The binder covered a mostly helical surface of the extracellular globin-E1-like protein from Enteropneusta, where hydrophobic side chains lay among charged and polar ones. All structures and binding changes here came from computation, and none was observed in an experiment.

Target sequence: MGCTSSAASDRPSKNDPLLDPPPPQELDPRIPLTARQKFSIQKSWKAIQRNMEGVGMDIFIRLFKAHPEYQDLFPEFKGMSEEKLRNSINFETHVGIFMNVIDECIDSLEDADHVINLLTKKGRKHANYGVKPEFISDIEEPFLASVKQLLEDRYSEKIEEIYKLTIKFILEHFINGLKESVG

Starting minibinder, the first baseline: RRRRFFFRWIYDFLFDGGVSDSSYRFARRLLRRILARLRSSDDDDSEDLLFLYLIFRRFFRSYYRRRRR

In silico complex, binder last:
């Protein structure tokens, strides 16, 4: 990858072997992304970071529309209209926590042990709420739909594949933690 | 009293381990929204807003104390 034809300069470049960074190391095999894909999603995710709670609300509202029975799992939100949900500080806080977990995973993709332990721990803590693995699995489609809507023309087939790989990984390890508590 | 249950969960999330950049950014965004809504003269969620404010205020006091050392 380096540029061997760079002009001489006082500015360090990839052509100086002593100053060149090593090639990006591929991630731990447990992370389902290449180093390039990691870089791509971390860059793309900046747009979501500017509207975290808004995207989180959209995801859960899409989820509740597709599966109205899932809203009943939340005593605080049972029976609320979409308008009431969007104006509820408790709903905003809940979906923000959900998005924060994803955000930390994406920020830390180079540290597979941290990400997997975080997700497994969060899954264990949710076991007492009567959450089924199907509920967690059903988050994928609303997640991708909300990201697609936010990114608009920046949502290519390549970026979609990266988001699919990432969200499947996140939900899988959360589910693994959920199942450990049921035991 | 179900609200204490929910707020304990939020408290545990914020203080369950070290402070990450992600949790700091989340807490900062939400505190701003809580403060903006508390300035409103009539808000249906005012009790919940007060409890959330106290939780996040404690989080930031803890966060800044660690950064000073």
């Amino acid at each position: 990858m380096g540029c061997t034809s760079s002009a001489a300069s006082d500015r360090p470049s990839k052509n100086d072997p002593l100053l060149d960074p090593p090639p990006p190391q591929e991630l731990d095999p447990r992370i389902p992304l290449t180093a390039r894909q990691k870089f791509s999603i971390q860059k793309s995710w900046k747009a979501i970071q500017r509207n975290m709670e808004g995207v989180g609300m959209d995801i859960f509202i899409r989820l509740f529309k597709a599966h109205p029975e899932y809203q009943d799992l939340f005593p605080e939100f049972k029976g609320m209209s979409e308008e009431k949900l969007r104006n509820s500080i408790n709903f905003e806080t809940h979906v923000g926590i959900f998005m924060n977990v994803i955000d930390e995973c994406i920020d830390s993709l180079e540290d597979a042990d941290h990400v997997i332990n975080l997700l497994t721990k969060k899954g264990r803590k949710h076991a007492n709420y009567g959450v089924k693995p199907e509920f967690i699995s059903d988050i994928e489609e609303p997640f991708l739909a909300s990201v697609k809507q936010l990114l608009e023309d920046r949502y290519s087939e390549k970026i979609e594949e990266i988001y699919k790989l990432t969200i499947k990984f996140i939900l899988e390890h959360f589910i693994n933690g959920l199942k450990e508590s049921v035991g | 009293r179900r609200r204490r249950f929910f707020f304990r969960w939020i408290y545990d999330f914020l203080f369950d381990g070290g402070v990450s950049d992600s949790s700091y950014r989340f807490a900062r965004r939400l505190l701003r929204r809580i403060l903006a809504r508390l300035r409103s003269s009539d808000d249906d969620d005012s009790e919940d807003l007060l409890f959330l404010y106290l939780i996040f205020r404690r989080f930031f006091r803890s966060y800044y104390r660690r950064r000073r050392r």

The first mutant swapped phenylalanine 6 to glutamine in the binder's first helix, where the ring had rested against target Glu76, Asn90 and His94. It was predicted to be a poorer binder. No reliable pose emerged, though a flexible, polar side chain probably could not replace that broad aromatic surface.

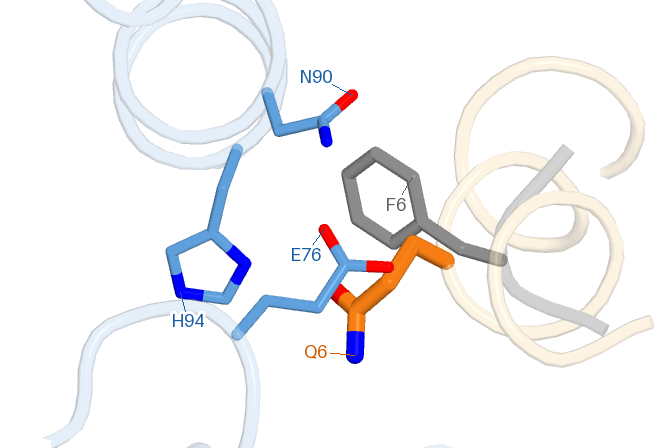
Phenylalanine 6 to glutamine near target Glu76, Asn90 and His94, with the old side chain gray, the new one orange and target residues blue. The close-ups each come from a single predicted structure, whose polar contacts are dashed; the text counts only contacts that most of the models share.

Aspartate 48 to histidine changed a third-helix residue that had hydrogen-bonded to target Asn90. The modelled mutant associated less readily than the baseline. Its placement was uncertain, so a broken hydrogen bond was only a plausible explanation.

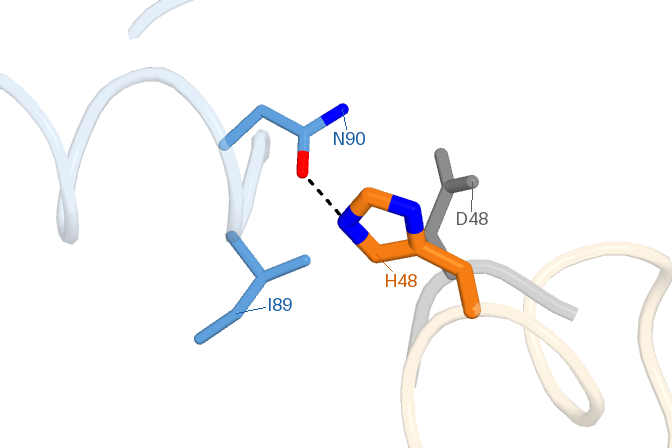
Aspartate 48 to histidine, with target Ile89 and Asn90.

Serine 22 to isoleucine came early in the second helix, where the serine had hydrogen-bonded to target Asn100 and Asp103 and touched Glu104. With this swap, the binder was predicted to hold the target far less firmly. The pose was again unreliable, but a larger side chain without a hydroxyl likely suited this polar spot badly.

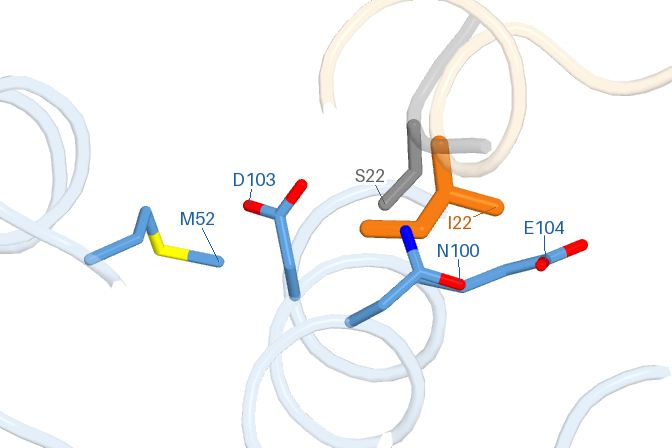
Serine 22 to isoleucine, laid onto the baseline pose, with target Met52, Asn100, Asp103 and Glu104.

Phenylalanine 13 to glutamate replaced a first-helix ring lying against target Ile97, Asn100 and Lys122. Computed binding was stronger, and this mutant became the baseline. Glu13 still touched Ile97 and formed a salt bridge with Lys122, as binder Asp16 now did too. Pairing with the lysine's charge apparently counted for more than covering it with a ring.

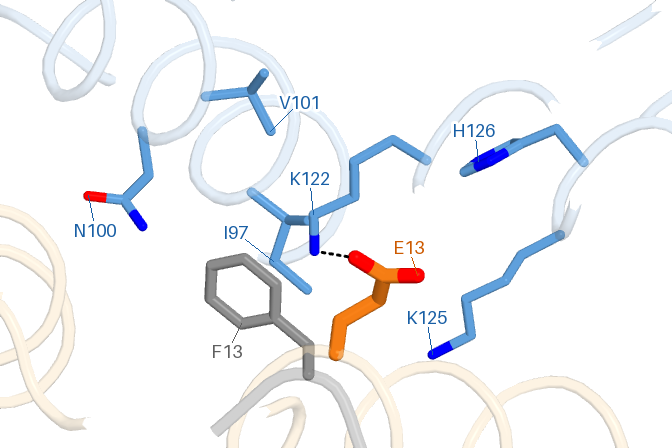
Phenylalanine 13 to glutamate, with target Ile97, Asn100, Lys122 and their neighbors.

Phenylalanine 26 to alanine trimmed a second-helix side chain that had covered target Gly96, Ile97 and Asn100. When it was introduced, predicted binding weakened. Ala26 reached only Asn100. Glycine leaves room on a helix surface, and a methyl group was probably too small to fill it.

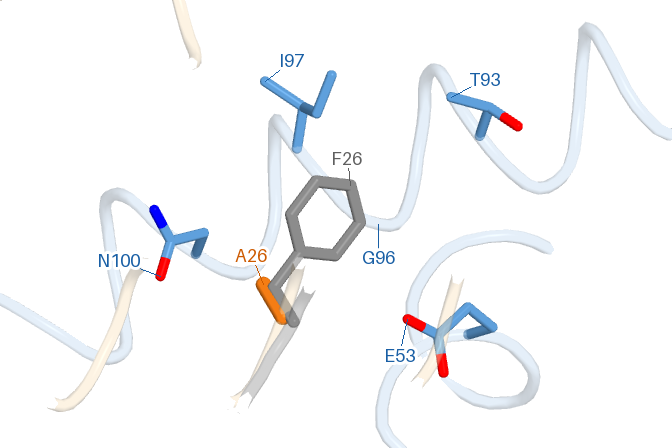
Phenylalanine 26 to alanine, with target Gly96, Ile97, Asn100 and nearby residues.

Phenylalanine 5 to tyrosine added a hydroxyl to a first-helix ring touching target Tyr129. Binding was expected to stay about the same, so the baseline stood. Tyr5 made no lasting contact with the target, suggesting that the original one had mattered little.

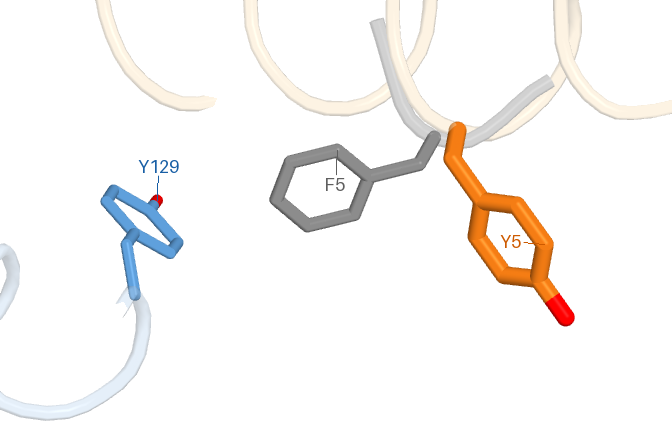
Phenylalanine 5 to tyrosine, beside target Tyr129.

One turn along, tryptophan 9 to tyrosine replaced an indole nestled against target His94, Ile97 and Tyr129. This mutant behaved as an improved binder in the model and became the baseline. Tyr9 gave up Ile97 but kept the other contacts, and it both touched and hydrogen-bonded to target His126. A smaller ring with a polar tip seemed a better match for this histidine-lined site.

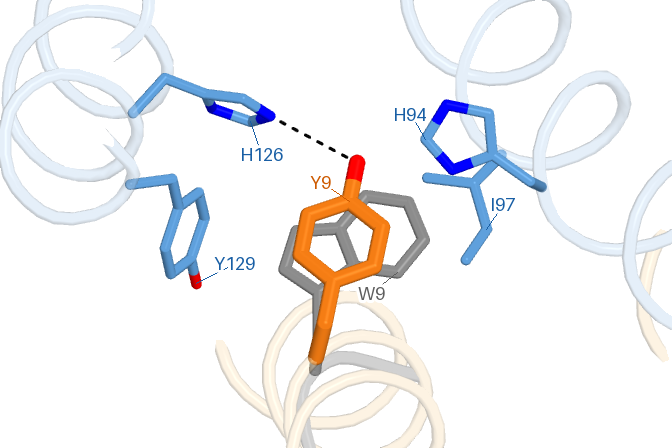
Tryptophan 9 to tyrosine, with target His94, Ile97, His126 and Tyr129.

Arginine 2 to glutamate reversed a charge at the binder's N-terminal end, which leaned on target Pro75. The mutant was predicted to associate about as readily as the baseline and was not kept. Glu2 still touched the proline, so that contact appeared indifferent to the sign of the charge.

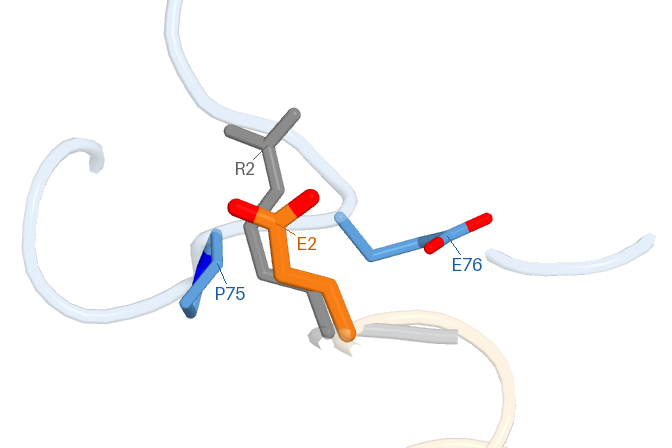
Arginine 2 to glutamate, with target Pro75 and Glu76.

Glycine 18 to proline altered the loop between the binder's first two helices, where the glycine had no consistent target contact. The modelled binder held the target more firmly, making this the new baseline. Pro18 settled against target Glu104, His114 and Leu118, although binder Ser23 lost its hydrogen bonding to target Asn100. The ring probably supplied extra packing and may also have stiffened the loop.

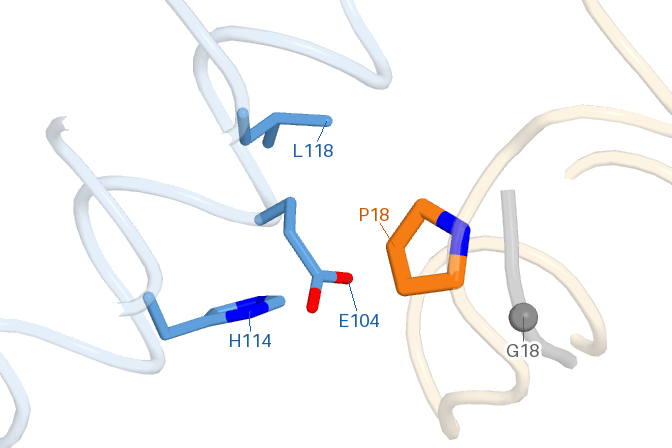
Glycine 18 to proline, with target Glu104, His114 and Leu118.

Serine 22 to tyrosine removed a serine that by then hydrogen-bonded to target Asp103 and Asp107 and touched Glu104. Predicted binding was much weaker. Tyr22 lay against target Met52 and Asn100 instead, while binder Tyr9 lost its hydrogen bond to target His126 and Pro18 left target His114. The bulky ring seemed to have displaced the binder.

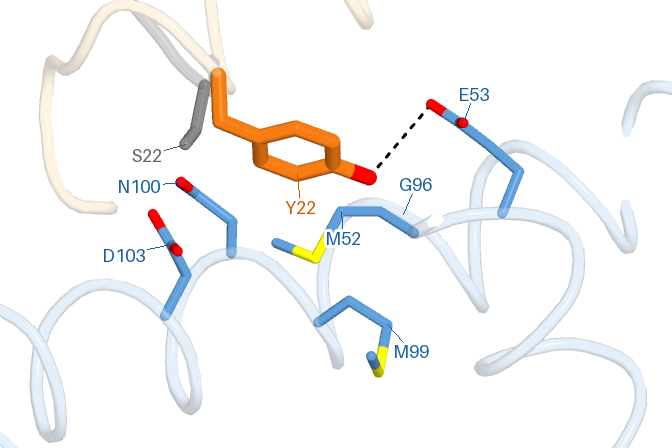
Serine 22 to tyrosine, with the old binder laid onto the new pose near target Met52, Asn100 and Asp103.

Isoleucine 10 to leucine reshaped a first-helix side chain sitting on target Thr93 and Ile97. The swap weakened computed binding. Leu10 touched the same residues, so its own contacts did not explain the result. Binder Phe6, however, lost target Glu76 and Phe77 and picked up Thr93, hinting that the different branching had shifted the helix.

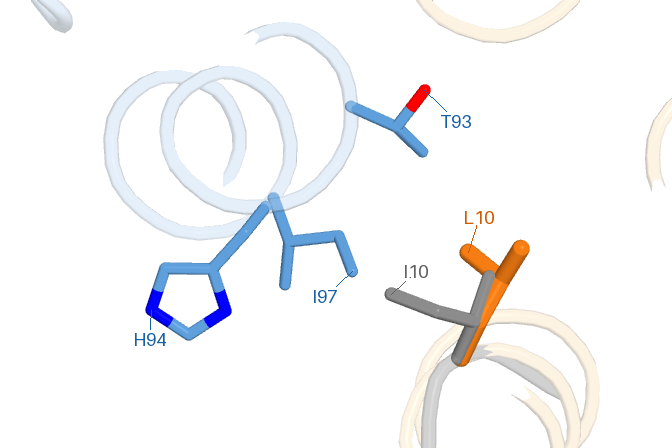
Isoleucine 10 to leucine, with target Thr93, His94 and Ile97.

Aspartate 48 to threonine removed a carboxylate that hydrogen-bonded to target Asn90 but also sat near the negatively charged target Glu76. Binding was expected to weaken, and the aspartate stayed. Thr48 only grazed Ile89 and Asn90. The hydrogen bond was probably worth more than relief from repulsion, which would fit the histidine result too.

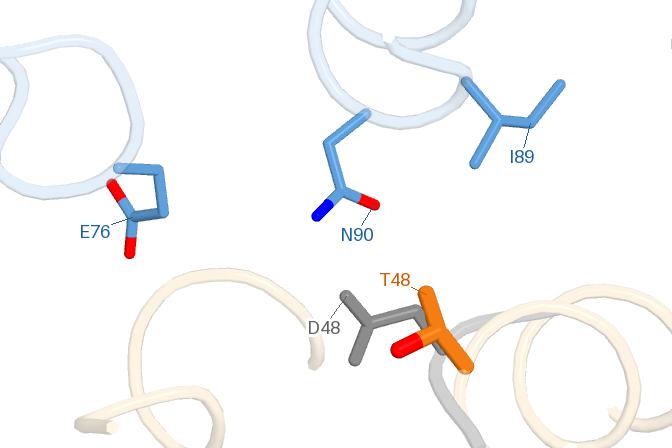
Aspartate 48 to threonine, with target Glu76, Ile89 and Asn90.

Serine 22 to arginine put a positive charge where the serine had met target Asp103, Glu104 and Asp107. The model made this a badly compromised binder. Arg22 formed salt bridges with those acids, yet binder Pro18 came away from target Glu104, His114 and Leu118. As with isoleucine and tyrosine, size was the likely problem, and matching charges did not make up for it.

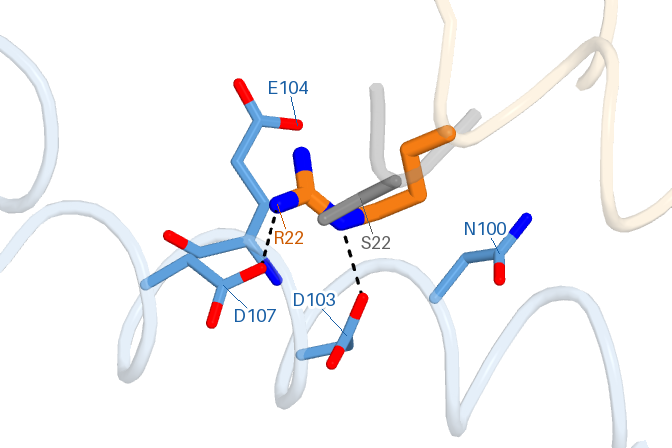
Serine 22 to arginine, with target Asn100, Asp103, Glu104 and Asp107.

Phenylalanine 7 to asparagine changed a first-helix residue that only brushed target Asn90. The mutant was predicted to associate far less readily. Asn7 just reached target Glu76, and binder Phe6 and Pro18 both lost some packing. So faint an original contact could not explain the drop; the ring may have supported the binder's own fold.

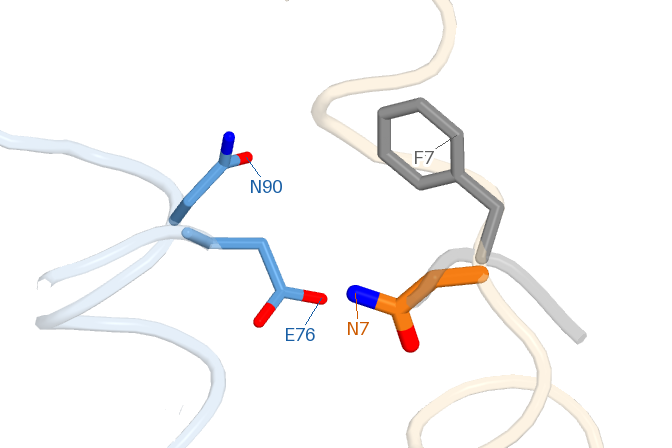
Phenylalanine 7 to asparagine, with target Glu76 and Asn90.

Aspartate 12 to proline fell within the first helix, at a residue in marginal contact with target Lys125. The modelled binder held the target much less firmly. Pro12 had no stable target contact, and binder Phe6 lost target Glu76, Phe77 and His94. Proline lacks the backbone NH that a helix needs, so it probably distorted this one.

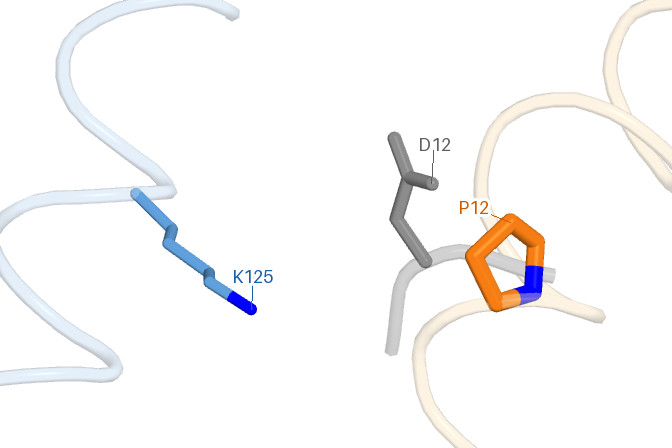
Aspartate 12 to proline, beside target Lys125.

The best design carried phenylalanine 13 to glutamate, tryptophan 9 to tyrosine and glycine 18 to proline. It had a confidently modelled interface and was predicted to bind far better than the starting binder.

Final sequence: RRRRFFFRYIYDELFDGPVSDSSYRFARRLLRRILARLRSSDDDDSEDLLFLYLIFRRFFRSYYRRRRR

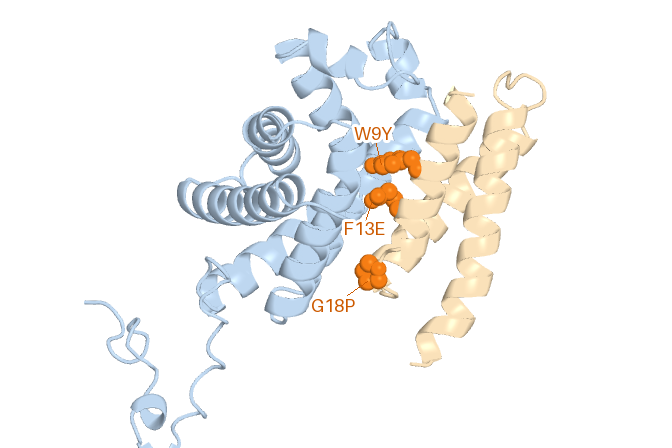
The whole final complex, with the target pale blue, the binder pale orange and side chains that differ from the start as orange spheres.

Overall, the predictions favored hydrophobic cover along the target helix bearing Thr93, His94, Gly96 and Ile97, supplied by phenylalanine at binder positions 6 and 26 and isoleucine at 10. Around that core, they favored tyrosine at 9 for target His126, glutamate at 13 for target Lys122 and Lys125, proline at loop position 18 for target His114 and Leu118, and aspartate at 48 for target Asn90. The acidic patch at target Asp103 and Asp107 was best met by a small hydrogen-bonding serine at 22. Binder Arg25, Arg29 and Arg33 also paired with target acids, and Ile34, Leu49 and Leu52 covered target Ile89, but none of these was tested.

Binder positions 2 and 5 tolerated the swaps tried. The predictions argued against extra bulk at 22, proline inside the first helix, and trading the rings at 6, 7 or 26 for small or polar side chains, even where the ring hardly met the target.